A nanobody against a CoA-binding domain, one swap at a time

The starting design is a 120-residue nanobody that sets all three of its CDR loops against a CoA-binding domain-containing protein from Bacteroidota. Every structure and binding outcome here is a computational prediction, and nothing comes from an assay.

The target sequence: MKKTLVLGASENPTRVSYDAVRRLRAKGHEVLAVGLREANIFGVDIQKGQPQIEAVDTITLYLNPERQKEYYDYILGLQPKRIIFNPGTENFELLRMAKEKGIETEIACTLVMLSVGHY

The starting binder: QVQLVESGGGMVQPGGSLRLSCAASGFIFINFGMSWVRRAPGKGPEWVSYINHDGEYTIYADSVKGRFTISRDNAKNTLYLQMNSLKPEDTALYYCARHSHTEDSVLDYWGQGTQVTVSS

In silico complex, binder last:
């Protein structure tokens, strides 16, 4: 079980991040969600801003690299064990900073990792 | 580079059927959800249907529910739209579109479209 923050979460069922919350919950992971609009999906509150979260194992990113810039201190300050860069979110600036702090980084699709058992 | 190439459009009479295909290349197809979007003459884009990355989950616009079926074959990198009981109001240019993983857009790449014309 990996406590996971979905950063860039959405209540829109056609968004990949919506399906990520659904699949993570279905696999039994504890899920926290931060996005642009408050909502509740699959029993998970999508919060705005940069809420304090303790003991995050994995941050899975659904923000473009430019939007990630305002979250650098937040992401690194959460001290996750891992950051996953989903397609279109690849950000080598953040990836380098994370590696310097000993945070594992993966460029991968979270949904595929869940489907094949490599999460 | 990302390419989406639609085919299977044509002219049919009301009540007829067509099957659209979209050949995808230049990206890992199974990583992405896909949609069909249509543009009727003189109108803006209208979303038709969505299918998630492995085909487990589909959604339809109310105007096509029960008549259209979206599907995908991930081994062939191909998206499909089976259109039955076609009506004149289904006349449009039909686009295959790829869903973005990022928050700043829903659809990031589109094909050129394939024309569907329903008239007596």
């Amino acid at each position: 079980m990996k406590k996971t923050l979905v950063l860039g979460a959405s209540e829109n069922p056609t968004r990949v991040s919506y399906d990520a919350v659904r699949r993570l919950r279905a696999k039994g992971h504890e899920v926290l969600a931060v996005g642009l609009r408050e909502a509740n999906i699959f029993g998970v509150d999508i919060q705005k801003g940069q809420p304090q979260i303790e003991a995050v194992d994995t941050i899975t990113l659904y923000l473009n690299p430019e939007r990630q810039k305002e979250y650098y201190d937040y992401i690194l300050g959460l001290q996750p064990k891992r950051i996953i860069f989903n397609p279109g979110t690849e950000n080598f600036e953040l990836l380098r900073m994370a590696k310097e702090k000993g945070i594992e980084t993966e460029i991968a699709c979270t949904l595929v990792m869940l489907s094949v058992g490599h999460y | 580079q990302v390419q989406l190439v639609e085919s299977g459009g044509g002219m049919v009479q009301p009540g007829g059927s067509l099957r659209l295909s979209c050949a995808a290349s230049g990206f890992i197809f199974i990583n992405f959800g896909m949609s069909w979007v249509r543009r009727a003459p003189g109108k803006g884009p209208e979303w038709v249907s969505y299918i998630n990355h492995d085909g487990e989950y589909t959604i339809y616009a109310d105007s096509v529910k029960g008549r259209f079926t979206i599907s995908r074959d991930n081994a062939k990198n191909t998206l499909y739209l089976q259109m039955n009981s076609l009506k004149p109001e289904d006349t449009a240019l039909y686009y295959c579109a790829r869903h973005s993983h990022t928050e700043d857009s829903v659809l990031d790449y589109w094909g050129q479209g394939t024309q569907v014309t329903v008239s007596s």

Numbering runs sequentially along each chain and follows no antibody scheme. The binder's CDR3, from H99 to S105, lies mostly across target loops, around T14, R15, Y62 to N64, and P87. CDR2 faces a target helix, where binder N52 hydrogen bonds to target D19 and binder D54 and E56 meet the target's R22 and R23 patch. In CDR1, N31 and F32 rest on target C109 and P87. Each variant is compared with the template, meaning the best design so far.

Binder E103 forms a salt bridge with target R67, leans on L63 and hydrogen bonds with R15, Y62 and N64. After E103D, does the binder hold the target more or less avidly? Far less avidly, the prediction says, and no reliable pose emerges. Aspartate keeps the charge but is one carbon shorter, so reach probably matters here.

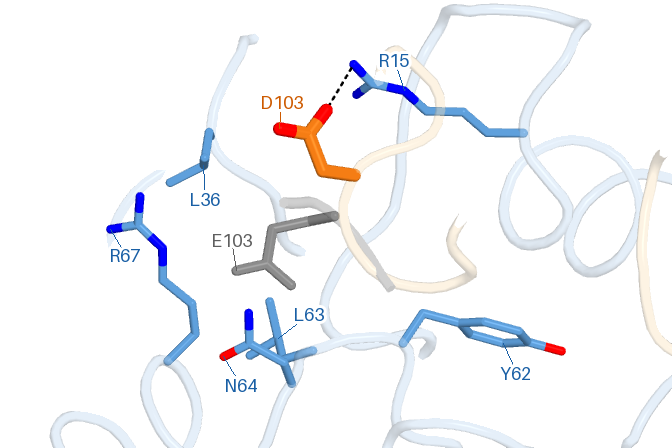
E103D beside target R15, Y62, N64 and R67, with the old side chain gray, the new one orange and target residues blue. Here and below, any dashes link polar atoms that lie close in one sampled model; the text counts only contacts that most of the models share.

Binder H101 nestles against target V16, Y62 and P87. Does binding drop with H101N? Yes, predicted binding drops. Asparagine keeps V16 and P87 and hydrogen bonds to the P87 backbone, while binder I30 and N31 pick up target V112 and P87. Contact with target Y62 disappears, though, and the additions apparently cannot replace the histidine ring's fit.

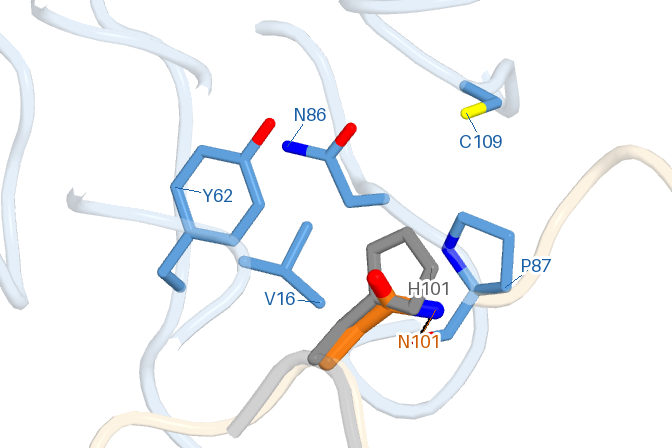
H101N among target V16, Y62 and P87.

In CDR2, D54 makes a salt bridge with target R23. Is it true that D54P would cost some binding? True, and the computed loss is large. Proline only grazes R23, binder E56 loses its bridge to target R22, and binder H101 slips off target Y62. Besides removing a charge, proline may bend the loop out of shape.

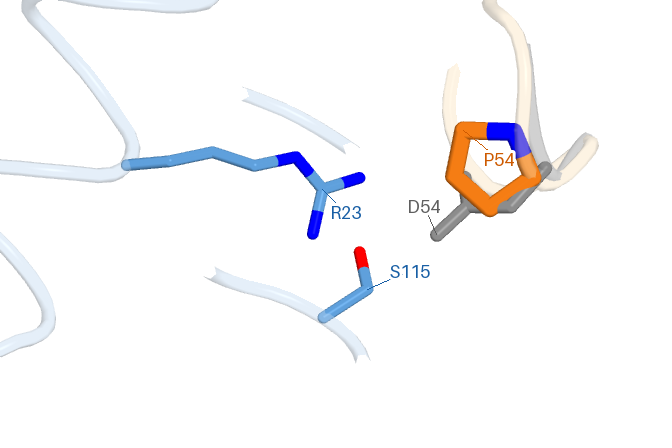
D54P near target R23 and S115.

H101Q puts a flexible amide where the binder's histidine meets target V16, Y62 and P87. Does it strengthen binding? No, modelled binding gets weaker. Like asparagine, glutamine keeps V16 and P87 but misses Y62. Hydrogen bonds from binder T102 to target R15 and from binder E103 to target N64 also go, suggesting that the histidine helps position its neighbours.

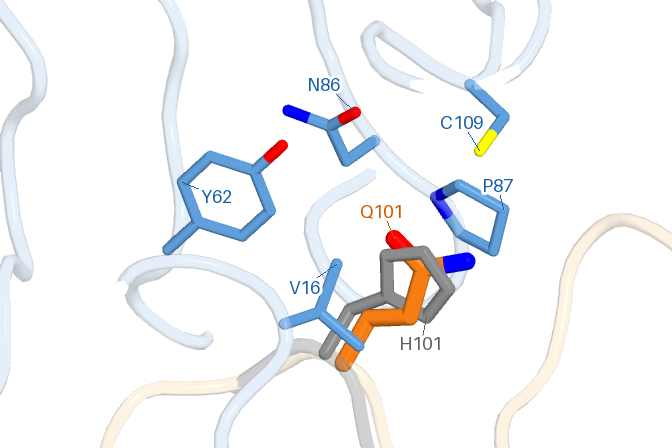
H101Q with target V16, Y62 and P87.

H101D brings a negative charge to that same spot among target V16, Y62 and P87. Is it a gain, a loss or neutral? A large predicted loss, with no dependable placement of the binder. Burying a carboxylate against these largely nonpolar groups is probably costly, since it must give up its surrounding water.

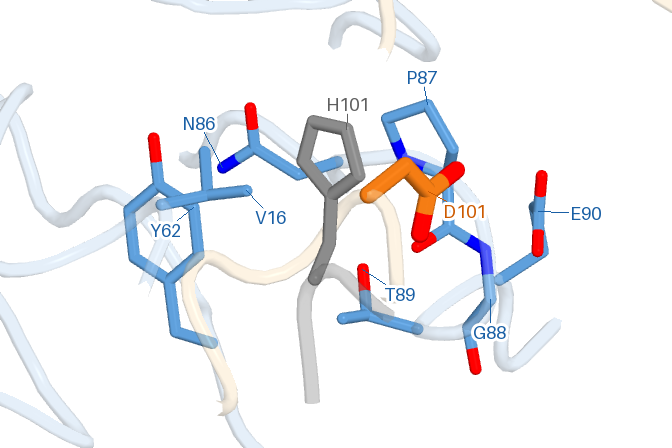
H101D overlaid on the template's pose, near target V16, Y62, P87 and E90.

Further along CDR3, V106 only brushes target T14 and R15. What happens to affinity when V106L is introduced? Predicted affinity rises. Leucine settles against R15, and binder Y57 gains contact with target R22. The longer side chain plausibly reaches the arginine's hydrocarbon stem, a useful packing surface despite the charged tip. This variant becomes the template.

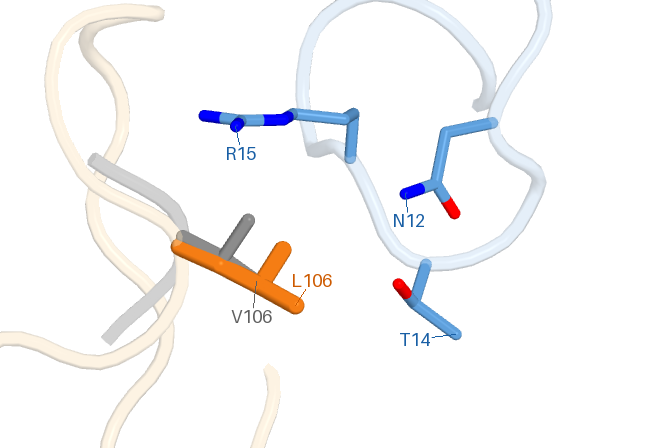
V106L beside target N12, T14 and R15.

In the new template, binder E103 shows a sparser set of contacts, touching target L63 and pairing backbone to backbone with Y62. Does E103D bind more or less avidly in this setting? Much less avidly, by prediction, and again the pose is uncertain. The shorter acid fares badly even where the template shows no bridge to target R67, so that bridge alone is unlikely to explain the preference for glutamate.

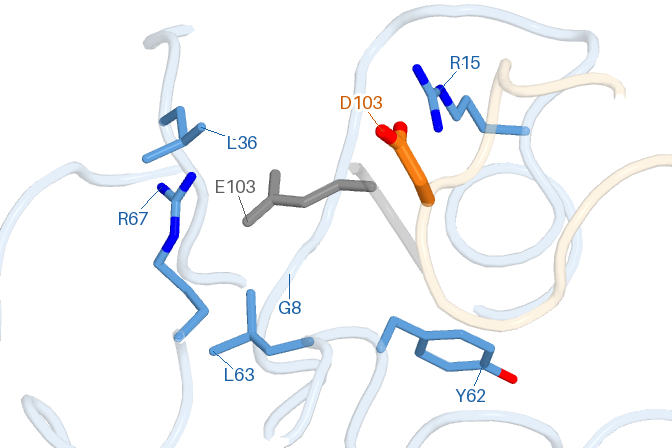
E103D placed on the template's pose, with target R15, Y62, L63 and R67.

H101F offers target V16, Y62 and P87 a larger, nonpolar ring in place of the histidine they touch. Does binding drop? Yes, it is predicted to drop sharply. Phenylalanine keeps those partners and adds target N86 and C109, but binder T102 leaves target G88, binder E103 loses its backbone bond to target Y62, and binder Y57 leaves target R22. The bulkier ring seems to gain local contact at its neighbours' expense.

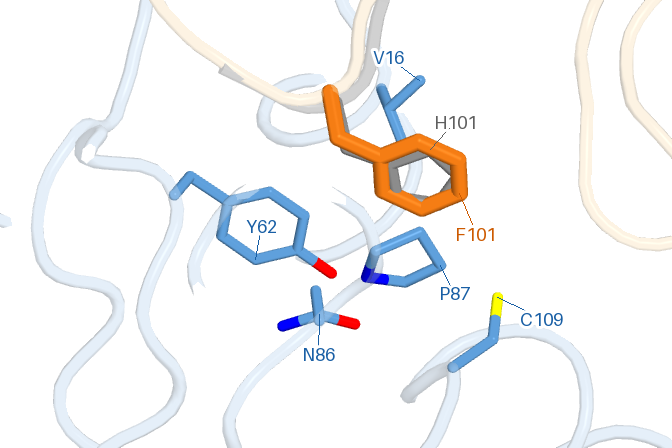
H101F among target V16, Y62, N86, P87 and C109.

Binder E56 bridges to target R22 and R23 but also sits near the like charge of target D19. True or false: would E56Y give up some binding? True, a great deal in the prediction. Tyrosine hardly reaches either arginine. The salt bridges appear to be worth much more than any relief from repulsion.

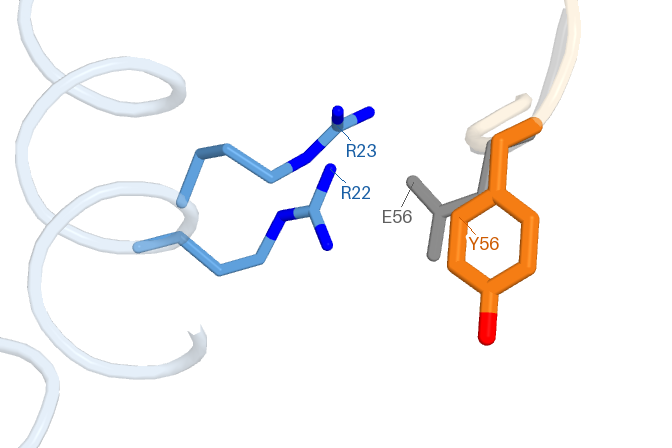
E56Y facing target R22 and R23.

E103M puts a long, uncharged side chain where the binder's glutamate touches target L63 and bonds through its backbone to Y62. Does this strengthen binding? No, computed binding is far weaker, and the binder finds no convincing pose. Taken with the aspartate variants, this suggests that the position needs both length and a carboxylate.

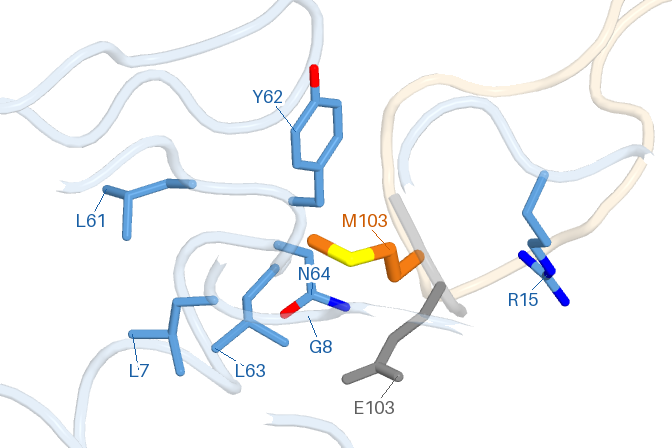
E103M overlaid on the template's pose, near target R15, Y62, L63 and N64.

H101L trades the binder's ring against target V16, Y62 and P87 for a branched hydrocarbon. Gain, loss or neutral? A heavy predicted loss, without a trustworthy pose to inspect. Hydrophobicity alone seems insufficient. Histidine's combination of flatness, modest size and polar nitrogens may be what each replacement lacks.

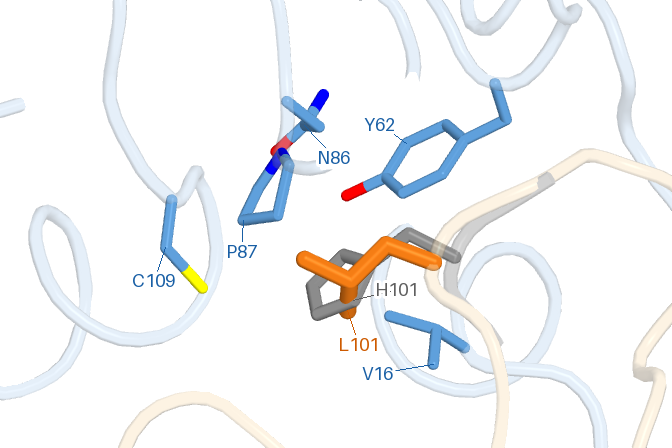
H101L set on the template's pose, among target V16, Y62 and P87.

Binder T102 tucks against target L63, N64 and G88 while its backbone hydrogen bonds to R15. What happens to affinity with T102H? Expected affinity falls steeply, and the binder cannot be placed with confidence. A ring is probably too large for the space that threonine fills between these target loops.

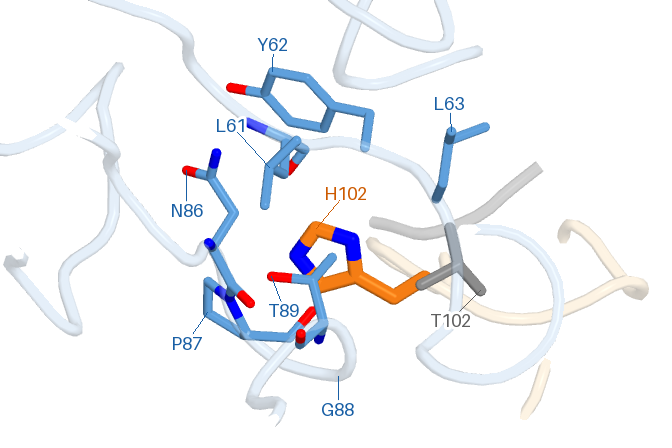
T102H laid onto the template's pose, with target Y62, L63, P87 and G88.

In CDR1, F32 lies against target P87. After F32L, is binding more or less avid? Far less avid in the model, with no settled pose. Aromatic faces often stack well on proline rings, and leucine, though also hydrophobic, probably cannot supply the same flat surface.

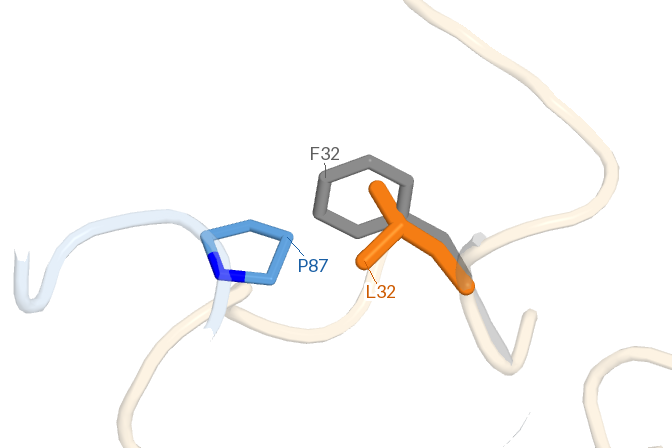
F32L on the template's pose, next to target P87.

T102F places a large nonpolar ring where the binder's threonine meets target L63, N64 and G88. Does binding drop? Yes, predicted binding plunges, and no clear pose remains. With polar and nonpolar rings both faring badly, crowding is a likely cause, although losing threonine's hydroxyl or branching could also matter.

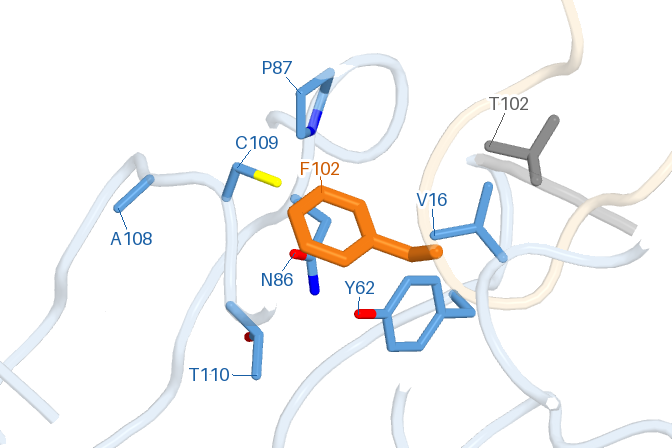
T102F overlaid on the template's pose, near target V16, Y62, N86 and P87.

Binder S100 makes only glancing contact with target V16. Is it true that S100V would cost some binding? False, as predicted binding stays about the same. Valine also just skims V16, so the added hydrophobic surface apparently finds little use. The template keeps its serine.

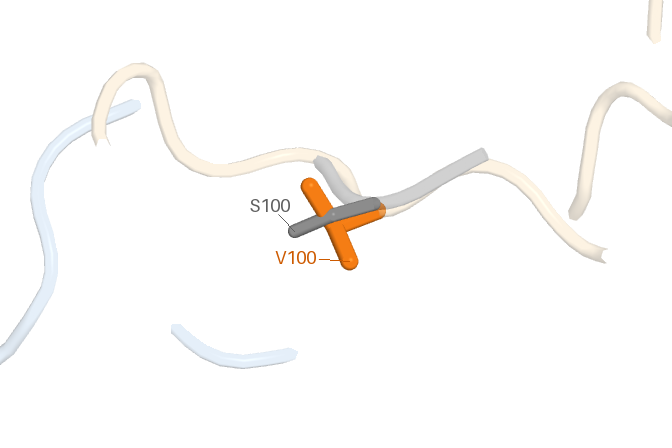
S100V, with no target residue close enough to be drawn.

Binder S105 hydrogen bonds to target R15 through its backbone. Does S105K strengthen binding? Yes, modelled binding is stronger. Lysine makes the same backbone bond and gains no new partner, so the contacts do not explain the improvement. S105K joins V106L in the template.

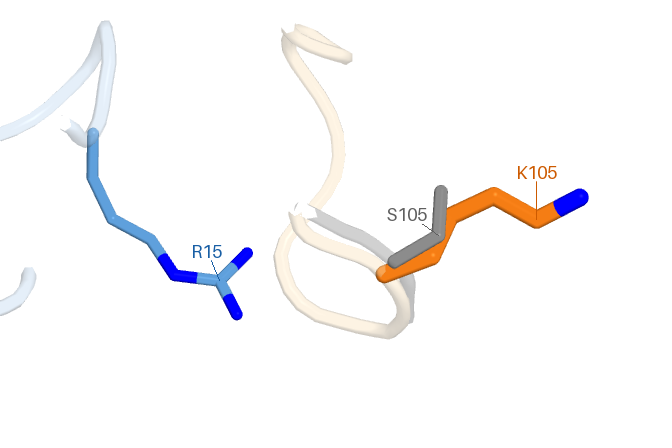
S105K beside target R15.

In CDR2, N52 hydrogen bonds to target D19. Is N52R a gain, a loss or neutral? A large computed loss, and the pose becomes unreliable. Arginine could in principle pair with D19, but it is much longer than asparagine and may push its positive charge toward target R22 and R23.

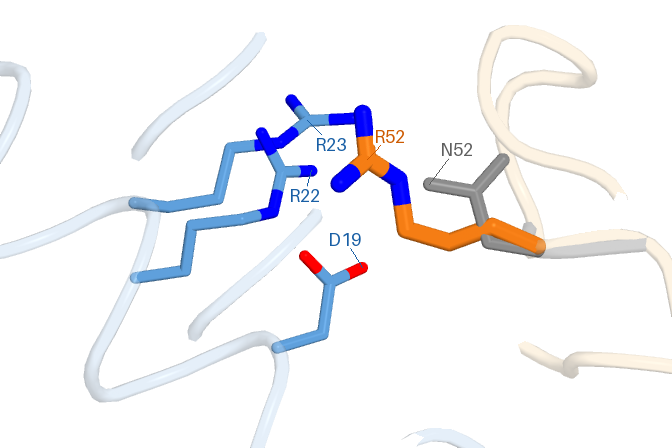
N52R placed on the template's pose, with target D19, R22 and R23.

Binder G33, in CDR1, has no consistent contact with the target. What happens to affinity when G33A goes in? Predicted affinity rises. The new methyl group only grazes target V16, but binder H53 gains a hydrogen bond to the target's L111 backbone and contact with V112, and binder D54 bonds to target S115. The benefit may be indirect, with alanine steadying the loops so that CDR2 sits better. The template takes on G33A.

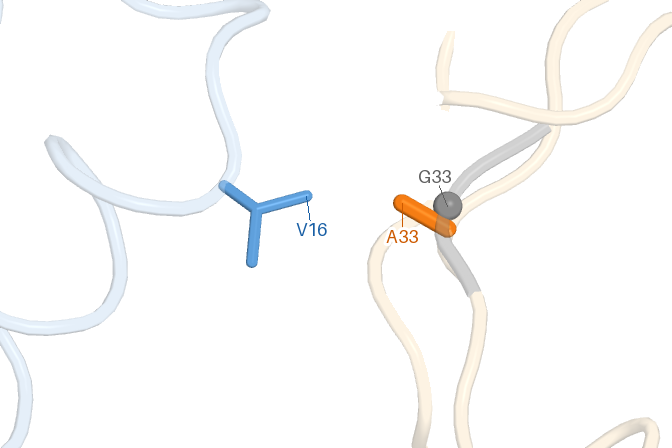
G33A near target V16.

Binder Y50 rests against target T14. After Y50W, does the binder hold on more or less avidly? Apparently neither, as predicted binding looks unchanged. Tryptophan keeps the contact and adds a hydrogen bond to the T14 backbone. However, binder W47 loses its contact with T14, and binder H53 gives up its bond to target L111 and its contact with V112. These changes may cancel out, and the template keeps tyrosine.

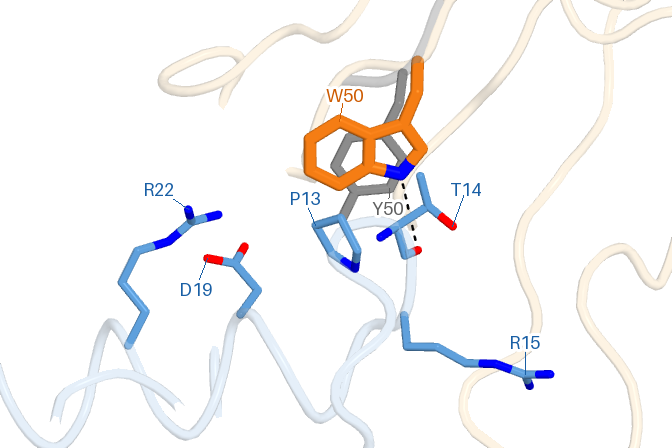
Y50W with target P13, T14 and R15.

The best design of the series is G33A+S105K+V106L, which has a confidently modelled interface and is predicted to bind far better than the start.

Its sequence: QVQLVESGGGMVQPGGSLRLSCAASGFIFINFAMSWVRRAPGKGPEWVSYINHDGEYTIYADSVKGRFTISRDNAKNTLYLQMNSLKPEDTALYYCARHSHTEDKLLDYWGQGTQVTVSS

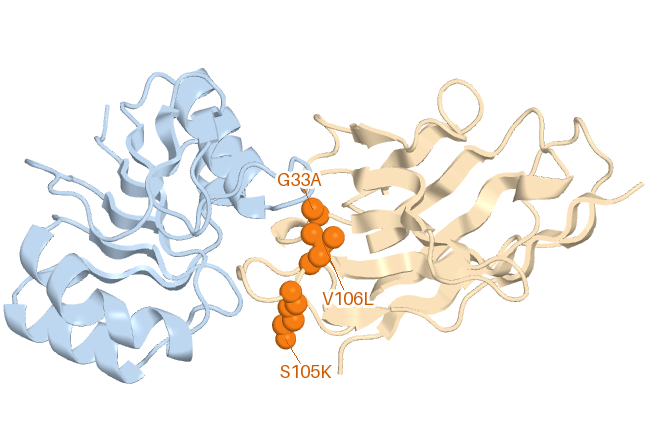
The whole final complex, with the target pale blue, the binder pale orange and the side chains that differ from the start as orange spheres.

So what does this target want from a binder? The predictions favor a closely fitted CDR3, with histidine at 101 against target V16, Y62 and P87, a compact threonine at 102, and a full-length glutamate at 103 reaching toward target N64 and R67. In CDR2 they favor acids at 54 and 56 for the target's arginines, and a short, neutral hydrogen-bonding side chain at 52 for target D19. In CDR1, an aromatic ring at 32 suits target P87.

Around that core, the predictions prefer alanine at binder position 33, lysine at 105 and leucine at 106, where it can reach target T14 and R15. Binder positions 50 and 100 each tolerate the one swap tried, with no clear benefit. The changes they argue against are replacing the histidine at 101, putting a ring at 102, shortening or neutralizing 103, removing the ring at 32, stripping CDR2 of either acid and placing arginine at 52. Extra contacts at one position are no guarantee of better predicted binding when others loosen elsewhere.